# Mutating a nanobody against a YtpR family tRNA-binding protein

Target, a YtpR family tRNA-binding protein (possibly one domain) from an unclassified Spiroplasma: MGCSLLFGVQSFPFNINQQPQFIVGKILERKKHPNSDKLNICQVDIGLSTEQIICGADNCDIGQLVVVARVGAIMPSCLKIVPSELRGIISNGMLCSERELGLPITIIGKKIMLLSKQQYHLGNSFWKEYYNGQN

Starting nanobody, numbered sequentially along the chain: QVQLQESGGGLEQPGGSLRLSCATSGVIFALNAVGWYRQAPGKQRELVATFINGRITKYADFVEGRFTISRDNAKNTVYLQMNGLRPEDTAVYYCHARLEFGAGFIEIDYWGQGTQVTVSS

Predicted structure:
Amino acid sequence: MGCSLLFGVQSFPFNINQQPQFIVGKILERKKHPNSDKLNICQVDIGLSTEQIICGADNCDIGQLVVVARVGAIMPSCLKIVPSELRGIISNGMLCSERELGLPITIIGKKIMLLSKQQYHLGNSFWKEYYNGQN
Amino acid sequence: QVQLQESGGGLEQPGGSLRLSCATSGVIFALNAVGWYRQAPGKQRELVATFINGRITKYADFVEGRFTISRDNAKNTVYLQMNGLRPEDTAVYYCHARLEFGAGFIEIDYWGQGTQVTVSS
């Protein structure tokens, strides 16, 4: 079964409930990457643990709620998230943009999706809370 | 990983038509670009037509209105309708996708295996 059947002709959200690796996280710490002007090293709380995630977005600010694709997540693009070394620093996940999540684009530029604290709760499944908010 | 599968190439007469298809494994809107390039023997690969960021269509000048790119989002398939074919359109046509992720800091290009289009007089 190919990746597109998870996100295919049926409602995108309907199949994604089987993708628990998309977690609401909170950025606890952000440091400039020593080997890149464009990258930041983020420590991201995902509820039961903290993950180091490299992010190139302009808006990866401390205290923000974000969408974390954990290692093992299958993106709508069909890319599987694995531990990655970026300019010498390990990244254990990805902070997602609207486009990467297959959502309508409301933010222009190199921006990750920022989540409202009224709708989204640290450590919960992003997709479950996203679709609860749609109804 | 993103997988691309082309079909629809073949032999055609000048003035004829062909429709190329590219099935993708990913959601088309999640790809930063998806479209078509071609390469004739001894020449560099060149853009034919592409969607950019799911909405914007770009055509090479040599297309001159003869080709139309389209998509079926439900099938995750991109098409190239080729009308008014000329011998100089003879080439291998490649499906191409560009994925930018991590808010754009990683860029990956994916290519299909290519489908031959031959236009003979």

All structures and binding effects described here are computed predictions, not measurements.

## Step 1: Gly26 to Tyr, Asn32 to Pro, Gly102 to Lys, Ala103 to Pro

Are these binder mutations bad news for binding?

Result: Yes, predicted binding suffers. Neither the starting nanobody nor this CDR1 and CDR3 variant can be placed reliably on the target, so contacts cannot explain the drop. The starting design remains the template, the best design so far, on which the next step builds.

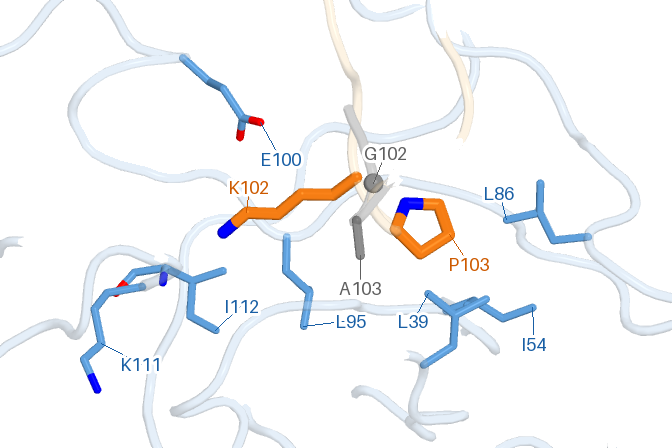
Ala103 to Pro and Gly102 to Lys near target Leu39, Leu86 and Glu100, with the old binder overlaid on the new pose (old side chains gray, new ones orange, target residues blue). Each close-up shows one of several predicted models, with close polar atoms joined by dashes; the text follows the consensus of the predictions, so the two can differ.

## Step 2: Phe101 to Met

Following this CDR3 mutation, how does the binder compare with the template?

Result: It is predicted to bind comparably. There is still no dependable binding pose with either side chain, and the template keeps Phe101.

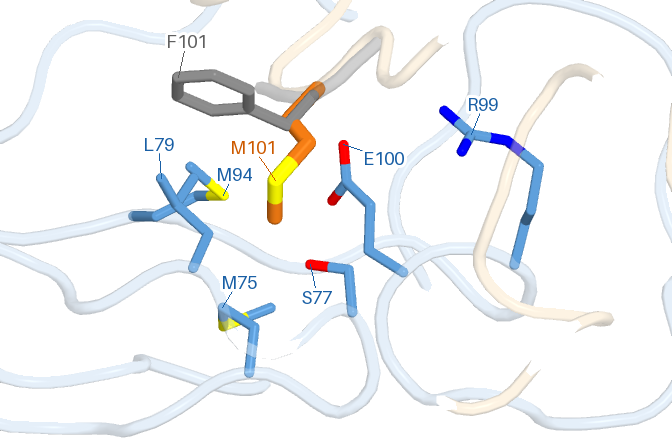
Phe101 to Met, with target Leu79, Met94 and Glu100.

## Step 3: Leu31 to Phe

Is this variant better, worse or the same as the template for binding?

Result: Far better, by prediction. The binder now has a well-defined pose, with Phe31 in CDR1 resting against target Ser77. The broad, flat ring may offer a packing surface that branched leucine cannot. Phe31 is carried forward.

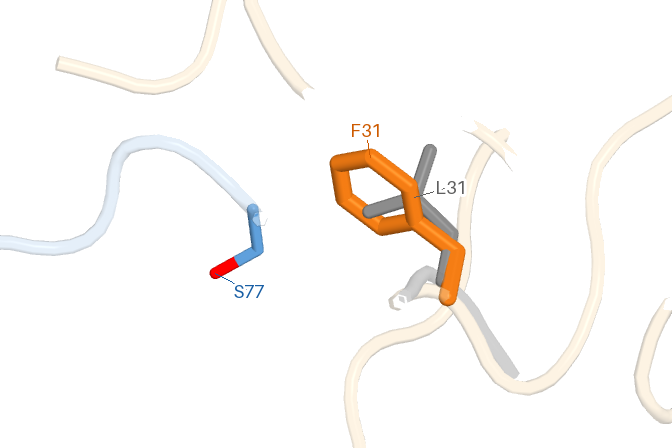
Leu31 to Phe, with target Ser77.

## Step 4: Ala103 to Ser

Does this CDR3 mutation hurt binding?

Result: No, the predicted effect is neutral. Ala103 lies against target Gly56, Ala57 and Lys110. Serine loses the Gly56 contact, keeps the others and hydrogen-bonds through its backbone to target Glu100. The gain and loss may cancel, and the template keeps alanine.

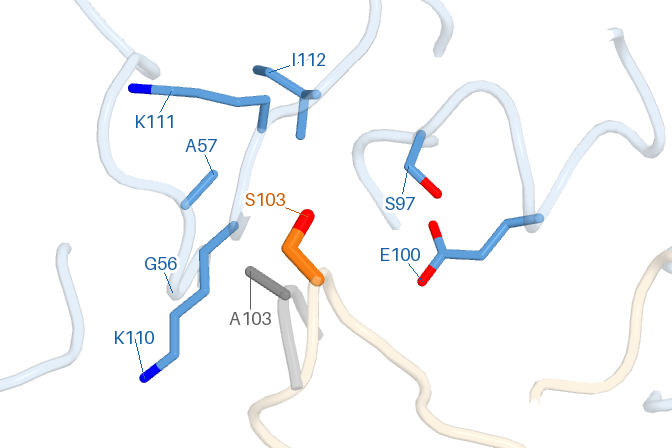
Ala103 to Ser, with target Gly56, Ala57, Glu100 and Lys110.

## Step 5: Val27 to Ala

After this CDR1 mutation, how does binding compare with the template's?

Result: Computed binding is about the same. Alanine gives up valine's packing against target Pro76 but keeps the hydrogen bond between their backbones, which needs no particular side chain. Binder Phe101 also gains contact with target Glu100, perhaps offsetting the loss. Val27 stays.

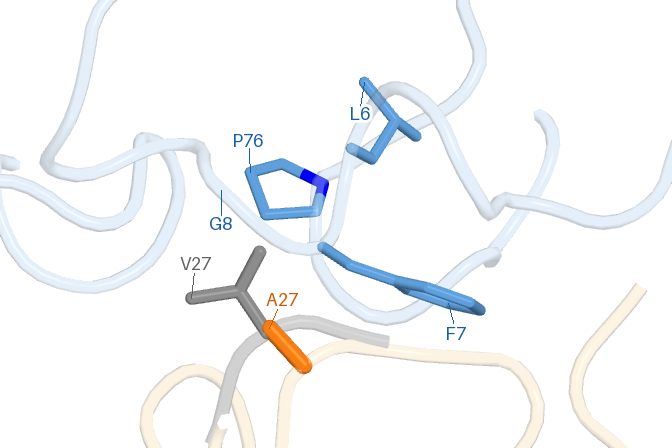
Val27 to Ala, with target Phe7 and Pro76.

## Step 6: Phe101 to Val

Is the Val101 variant better, worse or the same as the template?

Result: Better, in the prediction. Both side chains touch target Leu79 and Met94, so the contacts alone do not explain the gain. Compact valine may fit this hydrophobic patch more comfortably than a ring does. Val101 joins Phe31 in the template.

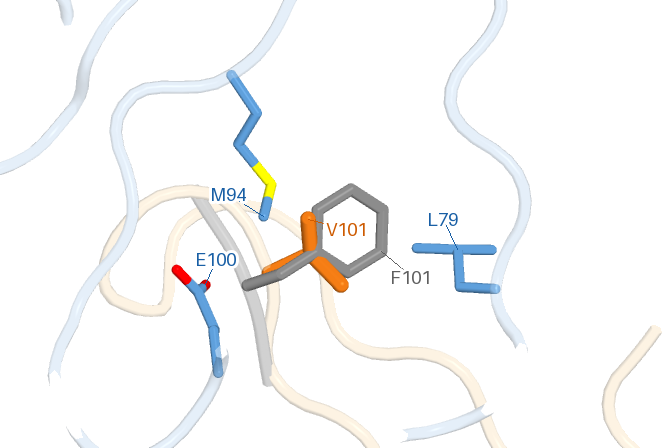
Phe101 to Val, with target Leu79, Met94 and Glu100.

## Step 7: Gly26 to Tyr, Phe29 to Pro, Leu99 to Tyr, Tyr110 to Trp

Is this combination bad news for binding?

Result: Yes, predicted binding suffers greatly. In the template, Phe29 contacts target Val9, and Leu99 contacts target Ser77 and Leu79. Binder Gly26 only grazes the target, at Ser4 and Pro76 through Cys78, as does binder Tyr110 at target Leu79.

The variant has no reliable pose. Added bulk or a proline-constrained CDR1 could be responsible, but no mutation can be singled out. None is kept.

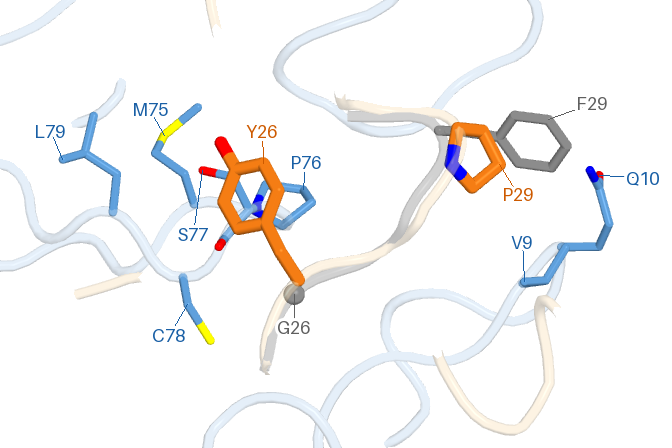
Gly26 to Tyr and Phe29 to Pro, overlaid on the earlier design's pose, with target Val9, Pro76 and Ser77.

## Step 8: Ala30 to Asp

With Asp30 in CDR1, how does the binder compare with the template?

Result: It is expected to bind far worse. Ala30 nestles against target Pro76 and Ser77, whereas the variant cannot be placed with confidence. This spot probably suits a methyl group better than a larger, charged group that is costly to remove from water. Ala30 stays.

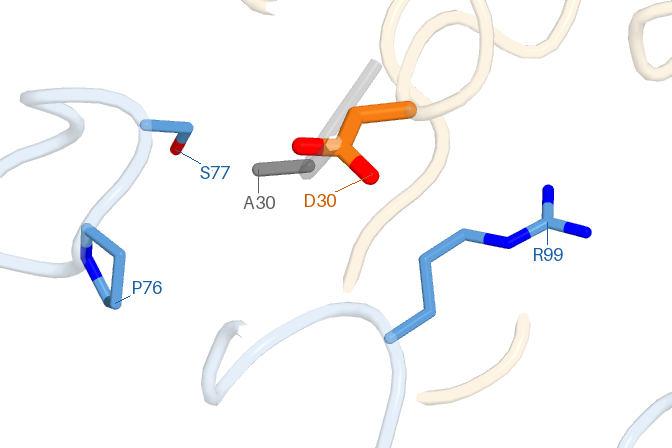
Ala30 to Asp, with target Pro76, Ser77 and Arg99.

## Step 9: Phe105 to Val

Is this CDR3 variant better, worse or the same as the template?

Result: About the same, as modelled. Valine keeps phenylalanine's contact with target Leu39 and adds target Cys55 and Leu86, while binder Gly102 gains a backbone hydrogen bond with target Gly56. However, binder Asn53 loses its hydrogen bond to target Arg99, and binder Ala103 loses touch with target Lys110. These shifts appear to balance, and the template keeps Phe105.

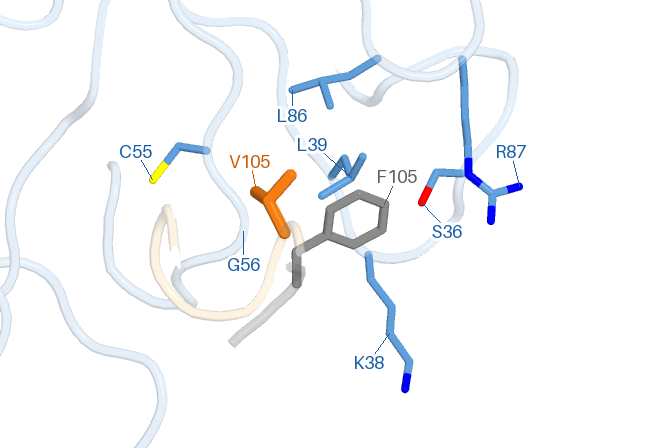
Phe105 to Val, with target Leu39, Cys55 and Leu86.

## Step 10: Gly26 to Pro, Val27 to Thr, Gly102 to Ser, Ile106 to Asp

Do these mutations harm binding?

Result: Yes, predicted binding falls sharply. In the template, Val27 touches target Phe7 and Pro76 and shares a backbone hydrogen bond with the latter. The backbone of binder Gly102 bonds to target Glu100, while binder Gly26 and Ile106 only skim the surface.

The variant lacks a trustworthy pose. Proline may distort CDR1, or aspartate may bring charge too near hydrophobic target Leu86, but the effects cannot be separated. The template is unchanged.

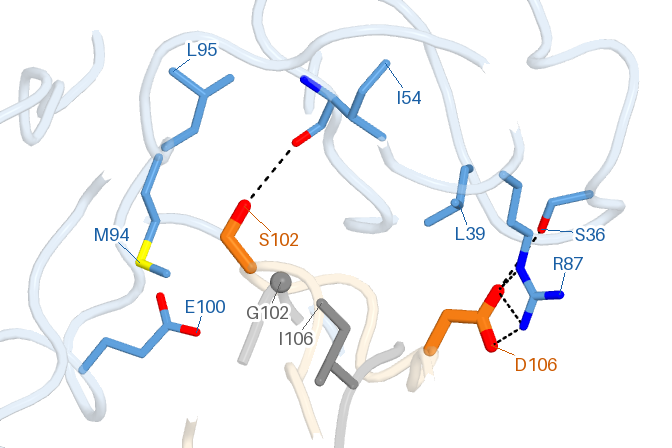
Gly102 to Ser and Ile106 to Asp, with target Leu39, Ile54, Arg87 and Glu100.

## Step 11: Phe31 to Pro

Following this mutation, how does the binder compare with the template?

Result: It is predicted to bind far worse. The ring that meets target Ser77 is gone, and the pose becomes uncertain. Proline also restricts the backbone, which may reshape CDR1. Phe31 stays.

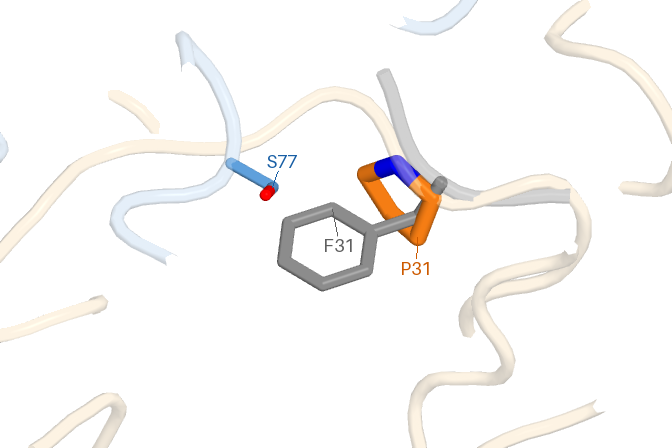
Phe31 to Pro, overlaid on the earlier design's pose, with target Ser77.

## Step 12: Phe31 to Asp

Is the Asp31 variant better, worse or the same as the template?

Result: Far worse, by prediction. A short, charged side chain replaces the ring against target Ser77, and no clear pose emerges. Leucine, proline and aspartate all fall well short here, suggesting that the large aromatic surface matters. The template keeps Phe31.

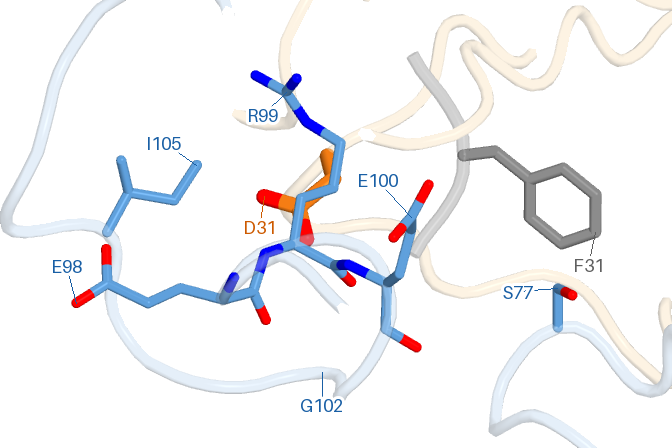
Phe31 to Asp, overlaid on the earlier design's pose, with target Ser77, Glu98, Arg99 and Glu100.

## Step 13: Gly102 to Leu

Is this CDR3 mutation bad news for binding?

Result: No, it is good news: predicted binding improves. Glycine's backbone hydrogen bond to target Glu100 gives way to leucine packing against target Leu86. Binder Ala103 and Phe105 gain contacts with target Gly56 and Arg87 respectively, while binder Val101 loses target Leu79. Covering hydrophobic surface plausibly outweighs the losses. Leu102 enters the template.

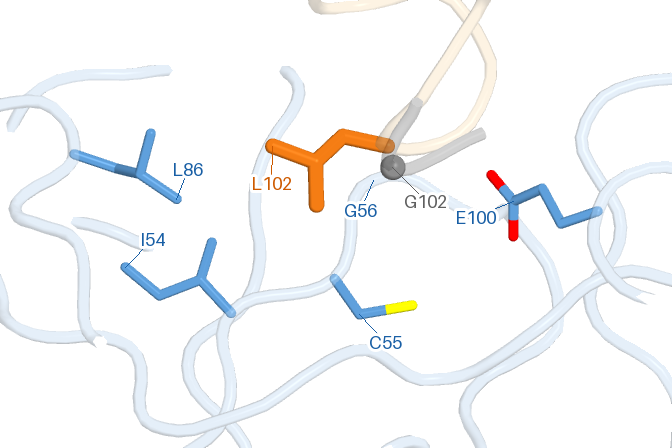
Gly102 to Leu, with target Ile54, Leu86 and Glu100.

## Step 14: Phe29 to Tyr, Asn53 to Gln, Arg55 to Lys, Leu102 to Trp

After these mutations, how does the binder compare with the template?

Result: It is predicted to bind better. Where Leu102 meets only target Leu86, Trp102 spreads across target Ser84, Leu86, Ser91 and Met94. It hydrogen-bonds to target Ser91 and the backbone of target Ile54, and its own backbone bonds to target Glu100. Tryptophan's broad ring and polar NH seem suited to this mixed surface.

In CDR2, the longer Gln53 hydrogen-bonds to target Arg99, where the template's Asn53 has no stable contact. Binder position 29 only brushes Arg99 with either ring, and position 55 has no lasting contact before or after.

Elsewhere, binder Ala103 trades contact with target Lys110 for a backbone hydrogen bond to target Glu100. Binder Ile106 settles against target Leu86, and binder Ser25 loses its backbone bond with target Ser4. The credit belongs to the mutations as a set, and all are kept.

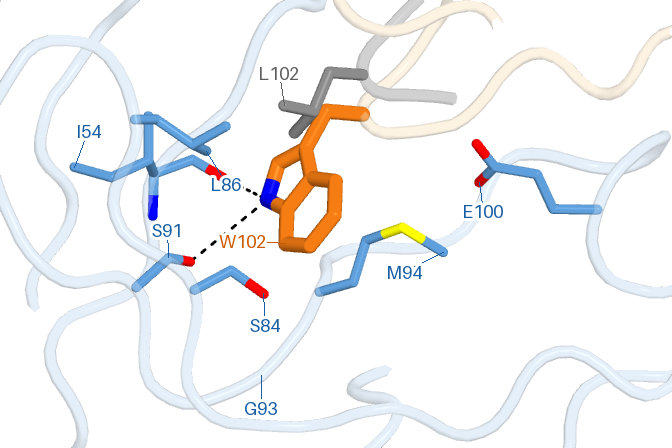
Leu102 to Trp, with target Ile54, Ser84, Leu86, Ser91 and Met94.

## Step 15: Val27 to Gly, Ile28 to Asp, Leu99 to Asp, Phe105 to Leu

Is this variant better, worse or the same as the template?

Result: Far worse, as computed. In the template, Val27 engages target Pro76, Leu99 lies against target Ser77 and Leu79, and Phe105 covers target Lys38, Leu39, Leu86 and Arg87. Binder Ile28 has no consistent contact.

The variant has no dependable pose. Lost hydrophobic packing and a new charge near target Leu79 are plausible causes, though neither is tested alone. The template is unchanged.

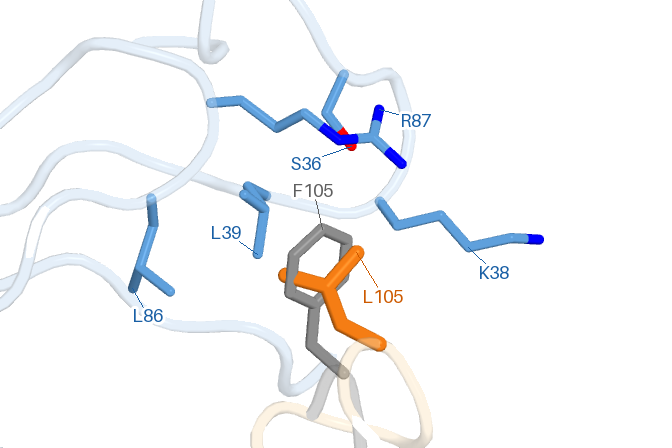
Phe105 to Leu, overlaid on the earlier design's pose, with target Lys38, Leu39, Leu86 and Arg87.

## Step 16: Ala103 to Tyr

Does this mutation hurt binding?

Result: Yes, predicted binding suffers. Tyrosine keeps alanine's contacts with target Gly56 and Ala57, reaches target Lys110 and Lys111, and hydrogen-bonds to the latter's backbone. Binder Ala30, Asn32 and Glu100 also gain hydrogen bonds to target Arg99.

However, the backbones of binder positions 102 and 103 lose their bonds to target Glu100, and Trp102 loses its packing and hydrogen bond with target Ser91. The bulky ring may shift the loop, sacrificing interactions worth more than those it adds. Ala103 stays.

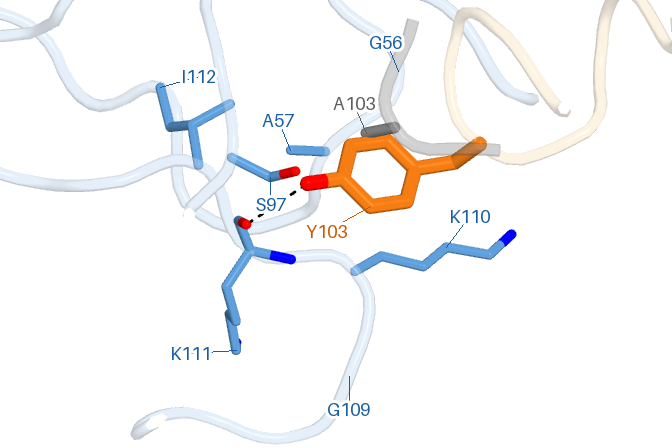
Ala103 to Tyr, with target Gly56, Ala57, Lys110 and Lys111.

## The resulting design

The best design comes from step 14 and is predicted to bind far better than the starting nanobody, with a confidently modelled interface. It carries Phe29 to Tyr, Leu31 to Phe, Asn53 to Gln, Arg55 to Lys, Phe101 to Val and Gly102 to Trp.

Its sequence: QVQLQESGGGLEQPGGSLRLSCATSGVIYAFNAVGWYRQAPGKQRELVATFIQGKITKYADFVEGRFTISRDNAKNTVYLQMNGLRPEDTAVYYCHARLEVWAGFIEIDYWGQGTQVTVSS

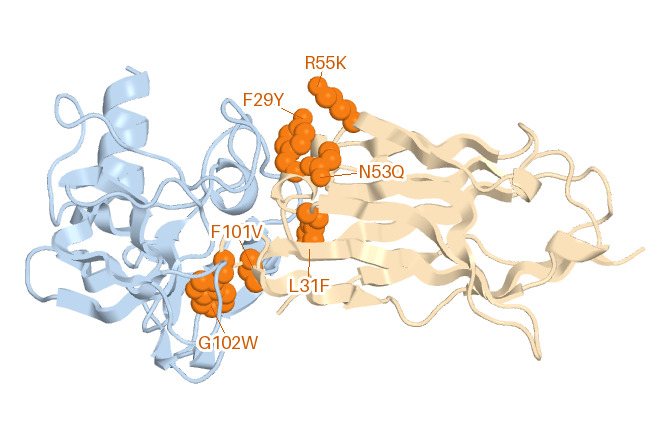
The whole final complex, with the target pale blue, the binder pale orange and side chains that differ from the start as orange spheres.

## What this target wants from a binder

In CDR1, the predictions favor a close fit against target Pro76 and Ser77, using aromatic Phe31, small Ala30 and a backbone hydrogen bond from position 27, where valine or alanine serves.

In CDR3, they favor hydrophobic side chains: Leu99 by target Ser77 and Leu79, compact Val101 by target Met94, phenylalanine or valine at 105 by target Leu39, and Ile106 by target Leu86. Position 102 does better with leucine than with glycine, and the best combination has Trp102 together with CDR2's Gln53, which bonds to target Arg99. Position 103 is best kept small, as alanine or serine.

The predictions argue against aspartate at binder positions 30 and 31, proline at 31 and tyrosine at 103. Combinations that put proline or aspartate into CDR1 or CDR3 also fare poorly, though the share of each mutation is unknown.